The target is a Peptidase A2 domain-containing protein from Bacillota, possibly a single domain of it.

Target sequence: MKIEYREGLLFTSVDLVYQGRRKKINNIVIDTGASETIISSDIVEDLDIFADPNDKIVSYYGVGGSIHNAFVKTIDEIKIGESKIKKAELDFGLIDINGEINGLLGLDILIDTEVIIDLKNMILKF

Starting binder sequence: RLFRMTAEELIDLVEKAPKKKNALFLYFEGLSQYEELVARGEMTDDQIEYVAENLEELKEVAERQR

Predicted complex (target, then binder):
């Protein structure tokens, strides 16, 4: 599976499935420095992924010590290349208001997929 | 890694959010970012008033959706 290296970041794509709806999400940054995966709340509205009053809220510390909030949903499936994780708990929030980055793929998903990040060939191996 | 929202980015958020399906979350996050920007002195008095008015409207929209 290809990695796109641009602007100092490693980009890939994922597929999400929620309540029978599937969407491919591009412009996902591979971020081994993130413990949890976060997806843009804007890009998933057409999957009917919305915050509800009873949803769990988590907080992230951003650059310069700013605090950002995310809501948590259990997604039916996240797929990265040939690797699938069912019933994945993912965070959703605002990442990039300009839409150039649609998510940060963190260690929670990267470790569970057992992916190899091949920077020589710019690919994900499973 | 999440980036700090600028005052101009917050204004854009609150202007667009009432038309979004996820208005409740956008209100919560918009209010949080507003409070941070005000505390840092990163907004003019006019921007503070404008965003505050838009956040109140967004709160009402979010309450009607839920």
């Amino acid at each position: 599976m290809k990695i796109e290296y641009r602007e100092g970041l490693l980009f890939t794509s994922v597929d999400l499935v929620y309540q029978g709806r599937r969407k491919k999400i591009n412009n996902i940054v591979i971020d081994t420095g993130a413990s949890e995966t976060i997806i843009s709340s804007d890009i998933v509205e057409d999957l009917d992924i919305f915050a509800d009053p009873n949803d769990k809220i988590v907080s992230y510390y951003g650059v310069g010590g700013s605090i950002h909030n995310a809501f948590v949903k259990t997604i039916d499936e996240i797929k990265i290349g040939e690797s699938k994780i069912k019933k994945a708990e993912l965070d959703f929030g605002l990442i990039d208001i300009n839409g150039e980055i649609n998510g940060l793929l963190g260690l929670d998903i990267l470790i569970d997929t057992e992916v190899i990040i091949d920077l020589k060939n710019m690919i994900l191996k499973f | 890694r999440l980036f700090r929202m600028t005052a101009e980015e917050l204004i854009d958020l609150v202007e667009k959010a009432p038309k979004k399906k996820n208005a409740l979350f956008l209100y919560f996050e918009g209010l949080s970012q507003y409070e941070e920007l005000v505390a840092r002195g990163e907004m003019t008095d006019d921007q503070i008033e404008y965003v505050a008015e838009n956040l109140e409207e967004l709160k009402e929209v979010a309450e009607r959706q839920r």

Every structure and outcome here is a computed prediction, and none has been checked by experiment.

What does E36Q do in the binder's second helix? It is computed to be strongly favorable, and this mutant becomes the running best. Glu36 lies against the target's Ser66 and hydrogen-bonds to the backbone of Ile67. Gln36 keeps that bond and rests on Ile67 itself, while the binder's Glu29 gives up a hydrogen bond to target His68 and settles against Asn69. A neutral amide, able both to donate and to accept hydrogen bonds, may suit this strand better than a carboxylate.

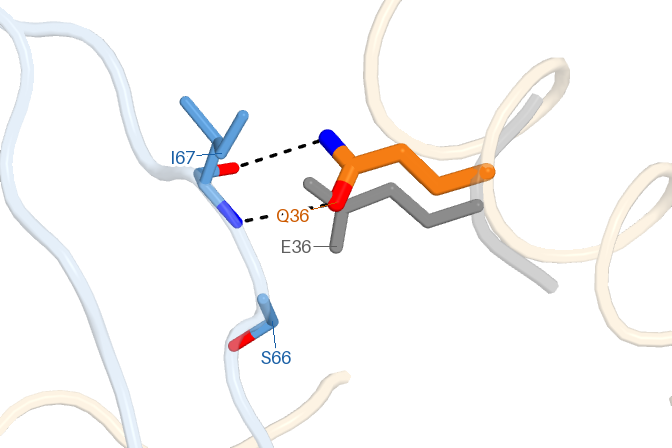
E36Q beside target Ser66 and Ile67, with the old side chain in gray, the new one in orange and target residues in blue. Each close-up shows one of several predicted models, with close polar atoms joined by dashes; the text goes by what most predictions agree on, which may be fewer bonds.

How do two methionines fare, in L2M+Q36M? The pair is computed to be strongly unfavorable. In the binder's N-terminal loop, Leu2 contacts target Tyr60, His68 and Ile95 and shares a backbone hydrogen bond with Val63, whereas Met2 only grazes His68 and Leu94. Met36 stays against target Ile67 but loses the hydrogen bond. Either mutation could be responsible.

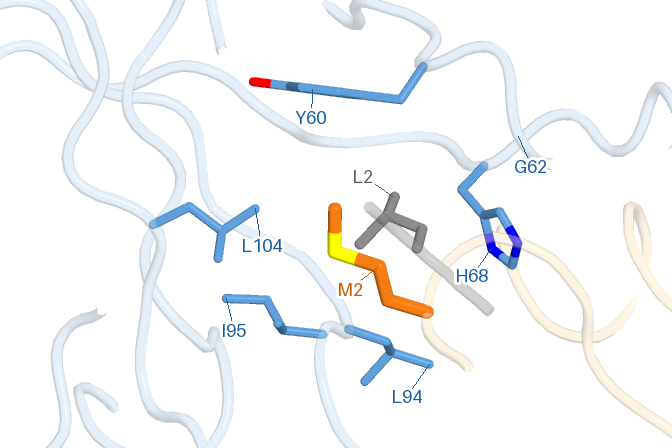
L2M with target Tyr60, Gly62, His68, Leu94, Ile95 and Leu104.

What about K20R+R66Q, in the loop before the second helix and at the binder's C-terminus? This mutant is computed to be favorable, and both mutations are carried forward. Lys20 forms a salt bridge with target Asp42; Arg20 bridges to Glu45 as well, plausibly because its broad guanidinium group can span the neighboring acids. Gln66 lies on target Pro53, where Arg66 has no stable partner. The credit cannot be divided between them.

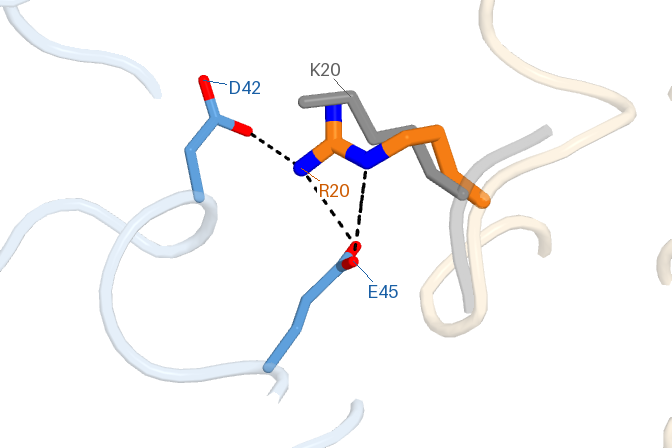
K20R beside target Asp42 and Glu45.

Suppose two glutamines in the second helix are shortened, with Q33S+Q36S? The result is computed to be highly unfavorable, and the binder cannot be placed reliably on the target. Both glutamines hydrogen-bond to the backbone of target Ile67 in the running best. Serine is polar too, but probably too short to cover the same distance.

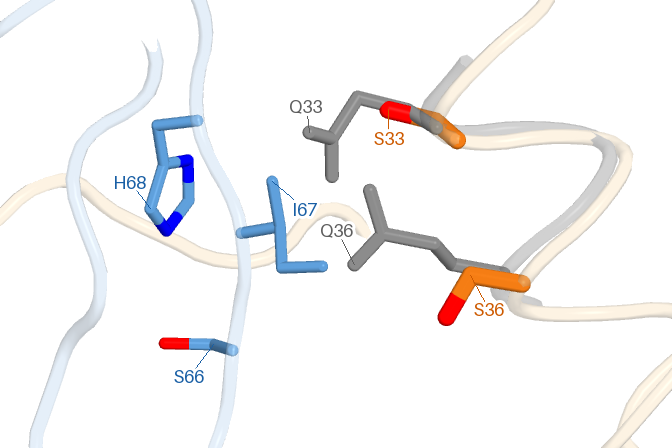
Q33S+Q36S with target Ser66, Ile67 and His68.

Does M5L, in the N-terminal loop, make a difference? It is computed to be neutral, so Met5 stays. The methionine brushes target Leu94, while leucine sits against Ile97. Elsewhere, binder Phe3 gains a backbone hydrogen bond with target Ile95 and binder Phe25 loses touch with Ala51, so small gains and losses may cancel.

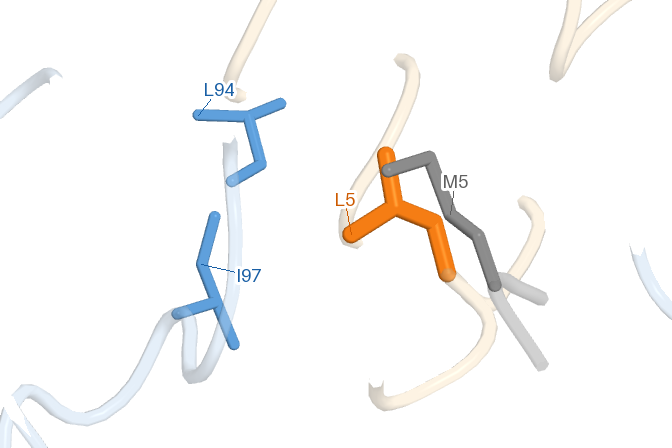
M5L near target Leu94 and Ile97.

What happens when L2S puts a small polar residue in the same loop? The computed outcome is essentially unchanged, and Leu2 is retained. Ser2 touches target Gly62 in place of leucine's contacts with Tyr60, Val63, His68 and Ile95. Those contacts therefore seem dispensable, which casts suspicion on Q36M in the methionine pair without proving it the cause.

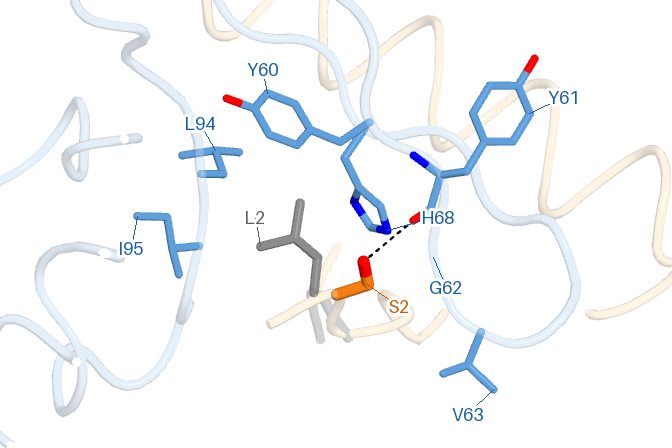
L2S among target Tyr60, Gly62, Val63, His68 and Ile95.

And if F3Y adds a hydroxyl to the next side chain? This is computed to be neither favorable nor unfavorable, and it is not kept. Phe3 only skims target Val63, His68 and Ile95, and Tyr3 is similarly loose against Val63 and His68. The hydroxyl appears to find no partner.

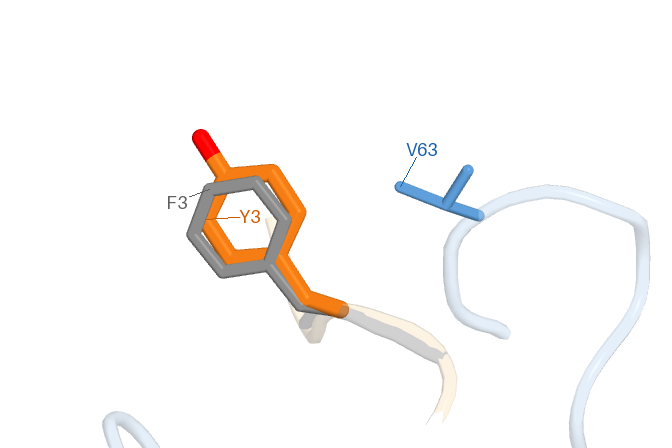
F3Y next to target Val63.

What follows from reversing two loop charges with R20E+K21E? The reversal is computed to be strongly unfavorable. Arg20's salt bridges to target Asp42 and Glu45 disappear, and Glu20 sits close to the like charge of Glu45. Glu21 still leans on target Phe50, as the lysine does, but binder Asn22 loses its hold on Glu45 and binder Phe25 leaves Ser41. Repulsion from this acidic patch is a likely explanation, though neither mutation is tested alone.

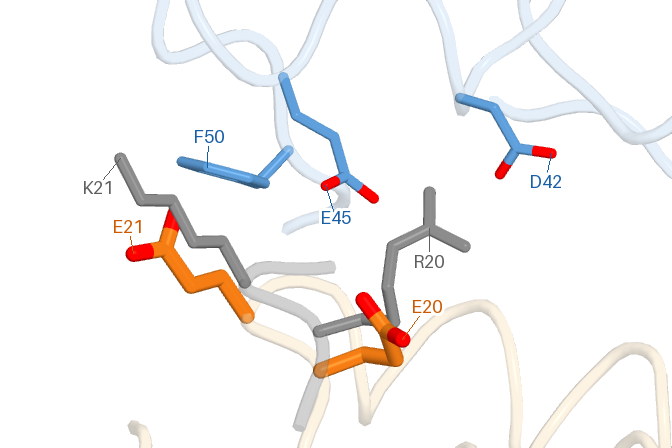
R20E+K21E with target Asp42, Glu45 and Phe50.

How does the binder respond to two smaller side chains, F3L+Q36N? Together they are computed to be unfavorable by a wide margin. Leu3 exchanges phenylalanine's faint contacts for one with target Asp96. Asn36 keeps the bond to the Ile67 backbone but rests on Ser66 instead of Ile67. Binder Arg40 gains a hydrogen bond to Ser66, while Arg20 and Phe25 lose packing against target Glu45 and Ala51, respectively. Glutamine's extra length may matter, although F3L could share the blame.

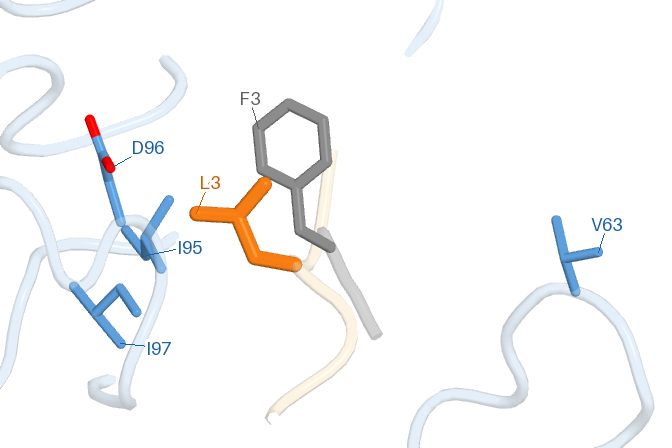
F3L with target Val63, Ile95, Asp96 and Ile97.

What does a longer polar side chain do in the second helix, as in S32Q? It is computed to be unfavorable. Ser32 hydrogen-bonds to target Asn69, whereas Gln32 lies against Ile67. Binder Glu29 also loses a hydrogen bond to Asn69, and binder Phe28 parts from Ile57 and Asn69. Although binder Phe3 gains contacts with Leu94 and Ile95, the larger residue seems to disturb a network into which serine fits neatly.

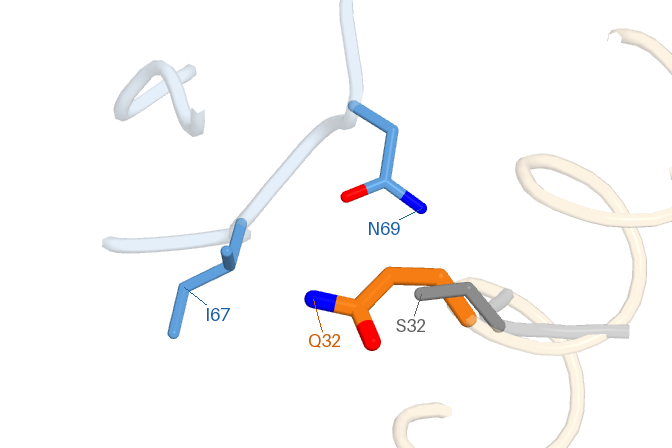
S32Q beside target Ile67 and Asn69.

What comes of changing two separate loops with R4Q+N22V? The mutant is computed to be strongly unfavorable, with no dependable model of the complex. Arg4 has only glancing contact with target Val63, Gly64 and Ser66. Asn22 is far more engaged: it nestles against target Glu45 and Phe50, bonds to Glu45 through its backbone, and bonds to the backbone of Ala51 through its side chain. Valine cannot make that last bond, so N22V is the likelier cause.

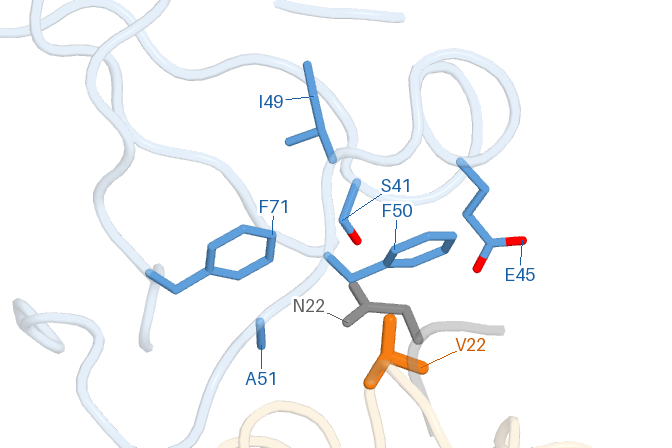
N22V among target Ser41, Glu45, Ile49, Phe50, Ala51 and Phe71.

Does it matter which basic residue precedes Asn22, as K21R asks? The exchange is computed to be neutral, and Lys21 remains. Both side chains lie on target Phe50, and arginine adds a salt bridge to Asp48. Such a bridge may bring little if it only replaces good interactions with water.

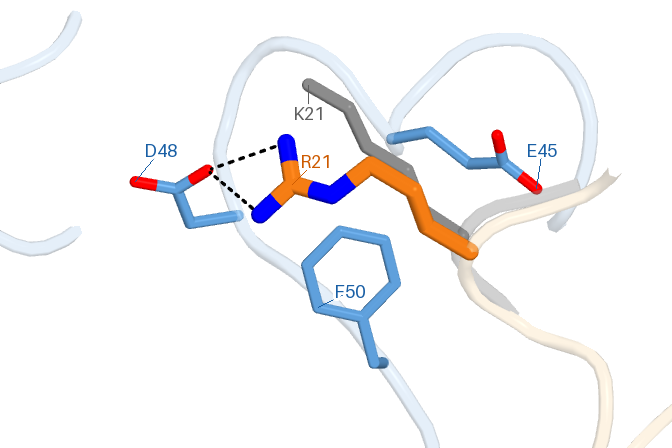
K21R with target Glu45, Asp48 and Phe50.

What if N22F brings an aromatic ring into this loop? That is computed to be highly unfavorable, and no trustworthy binding arrangement emerges. Phenylalanine lacks the amide that ties Asn22 to the backbone of target Ala51, and it needs much more room beside Glu45 and Phe50. Since this mutation stands alone, it strengthens the inference that the position needs a compact hydrogen-bonding side chain.

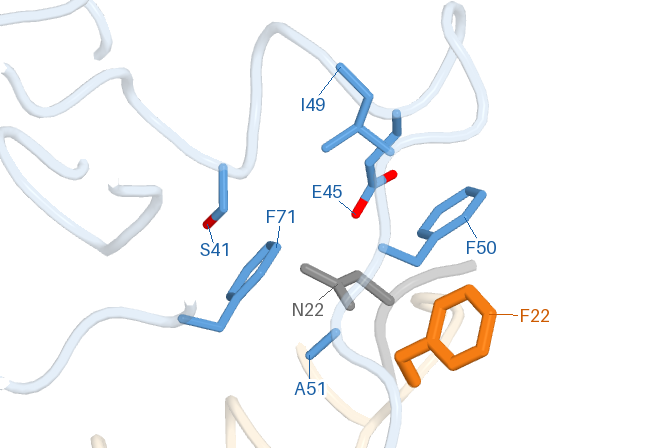
N22F among target Ser41, Glu45, Ile49, Phe50, Ala51 and Phe71.

How does R4K, which preserves the charge in the N-terminal loop, compare? It is computed to be favorable and joins the running best. Arg4 lightly touches target Val63, Gly64 and Ser66, and Lys4 is just as tentative against Val63 and Ser66. The contacts do not explain the gain.

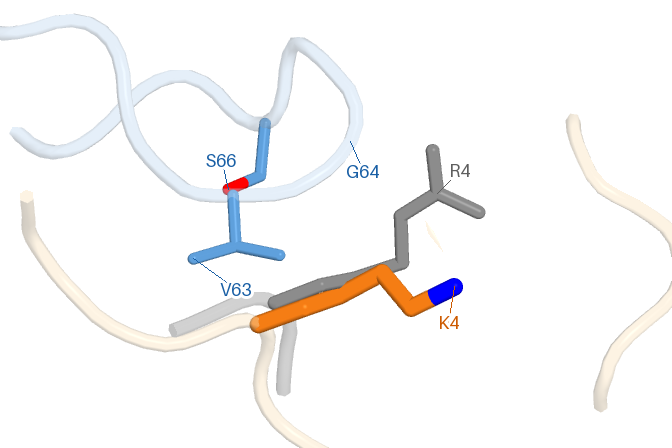
R4K near target Val63, Gly64 and Ser66.

What about adjacent isoleucines there, in F3I+K4I? They are computed to make no real difference and are left behind. Phe3's backbone hydrogen bond to target His68 gives way to Ile3 resting on Val63, and Ile4 meets Ser66 more fully than lysine does. This stretch of loop seems to accept several ways of lying on the target.

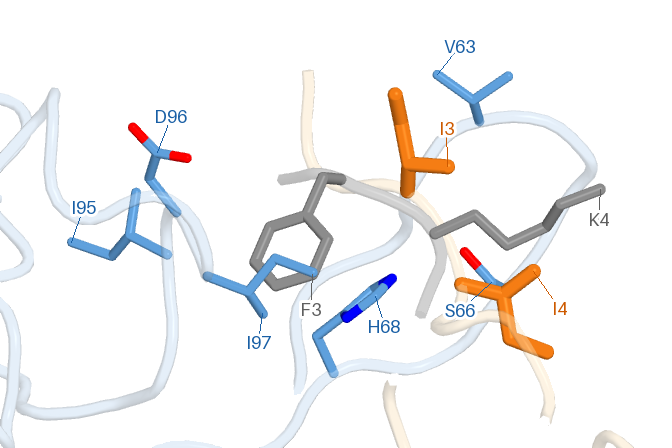
F3I+K4I with target Val63, Ser66, His68, Ile95, Asp96 and Ile97.

What is the effect of F25Q, early in the second helix? It is computed to be strongly unfavorable, leaving the binder's position uncertain. Phe25 sits among target Ser41, Asn69, Ala70, Phe71 and Gly93, where a helix and strands come together. A broad, rigid, nonpolar ring probably fills this site in a way that flexible, polar glutamine cannot.

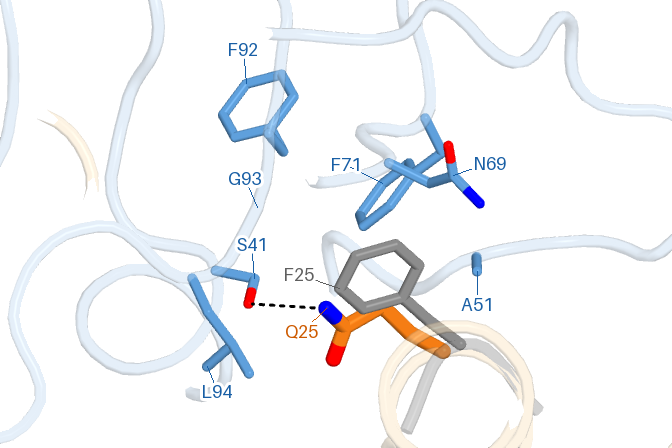
F25Q among target Ser41, Ala51, Asn69, Phe71, Phe92, Gly93 and Leu94.

Where does L2E+E29D lead, adding one acid and shortening another? This pair is computed to be very unfavorable, and its placement is too uncertain to show new contacts. Glu29, in the second helix, touches target His68, Asn69 and Leu94 and hydrogen-bonds to both the side chain and backbone of Asn69. Aspartate may fall short of those partners. Alternatively, a charge at binder position 2, near target Tyr60 and Ile95, may cost more than neutral serine does.

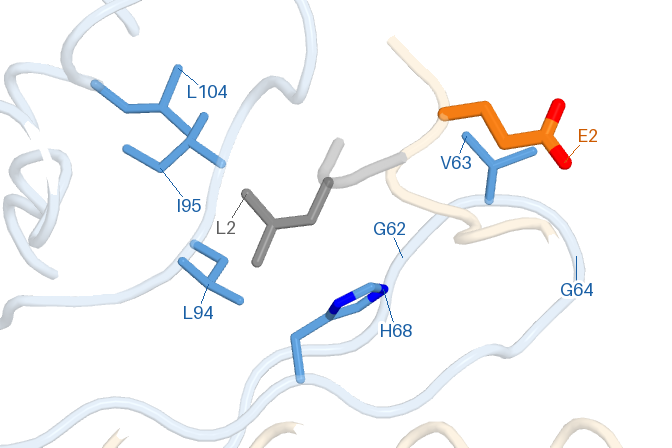
L2E laid onto the earlier design's pose, with target Gly62, Val63, His68, Ile95 and Leu104.

Does R1N, at the binder's very tip, change anything? It is computed to be favorable and is carried forward. Neither residue does much directly: Arg1 grazes target Leu104, and Asn1 grazes Ile95. Their neighbors shift, however, with binder Leu2 leaving target Tyr60, Val63 and His68 for Asp96 and Ile101, and binder Phe3 reaching Ile38. The benefit may come from this resettling of the loop.

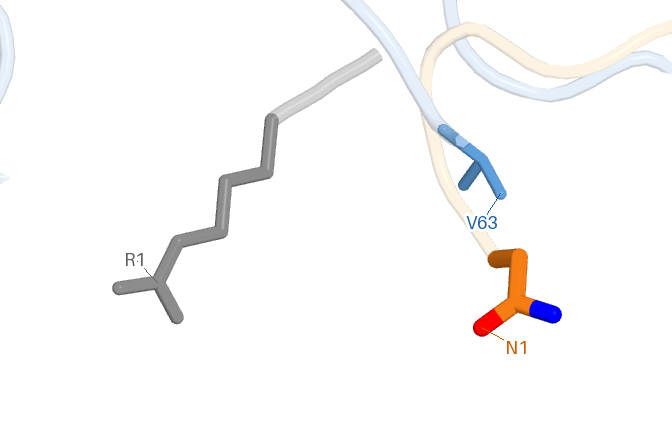
R1N near target Val63, with the old binder laid onto the new pose.

What does a larger hydrophobic residue do in the first helix, with L13F? The mutation is computed to be unfavorable. Leu13 just reaches target Leu94 and Ile97, while Phe13 rests fully on Leu94. Meanwhile binder Leu2 returns to its earlier partners and Phe3 loses target Ile38. The closer local contact may come at the price of the N-terminal loop's new arrangement.

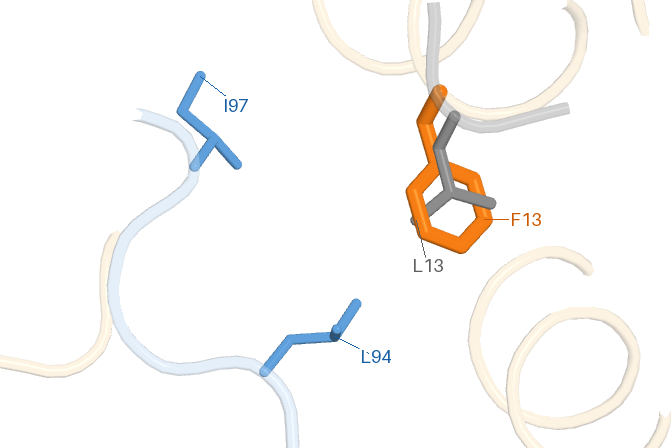
L13F beside target Leu94 and Ile97.

The best design overall carries R1N+R4K+K20R+E36Q+R66Q. Relative to the start, this combination is computed to be strongly favorable, and its interface is predicted with confidence.

Its sequence is: NLFKMTAEELIDLVEKAPKRKNALFLYFEGLSQYEQLVARGEMTDDQIEYVAENLEELKEVAERQQ

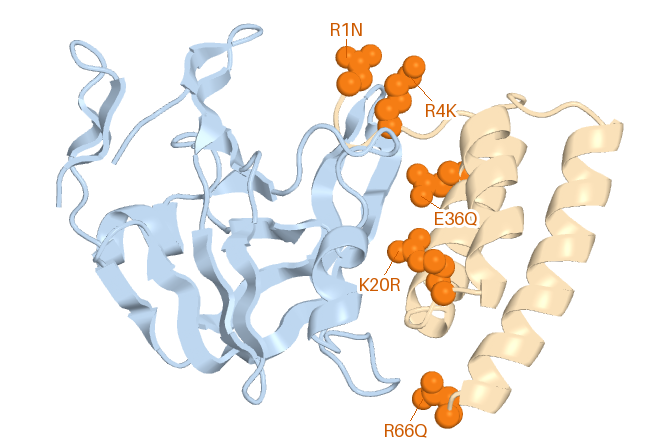
The whole final complex, with the target in pale blue, the binder in pale orange and side chains that differ from the start as orange spheres.

What, then, does this target want from a binder? The predictions favor an interface carried by the second helix and the loop before it. In the helix, they favor an aromatic Phe25 against target Phe71 and Gly93, followed by polar side chains of suitable length along the target's Ile67 to Asn69 strand: Glu29 and a small Ser32 for Asn69, and Gln33 and a neutral Gln36 for the Ile67 backbone. In the loop, they favor Asn22 bonded to the backbone of target Ala51 and a positive Arg20 facing Asp42 and Glu45. The evidence for binder positions 20, 29 and 33 comes only from paired mutations, so it is less certain.

The binder's N-terminal loop is more permissive, although Asn1 and Lys4 are each preferred to arginine. The predictions argue against acids facing the target's acidic helix, hydrophobic replacements for Asn22, loss of the ring at 25, shorter side chains along the hydrogen-bonding face, and added bulk at 13 or 32, where a new contact comes with the loss of others.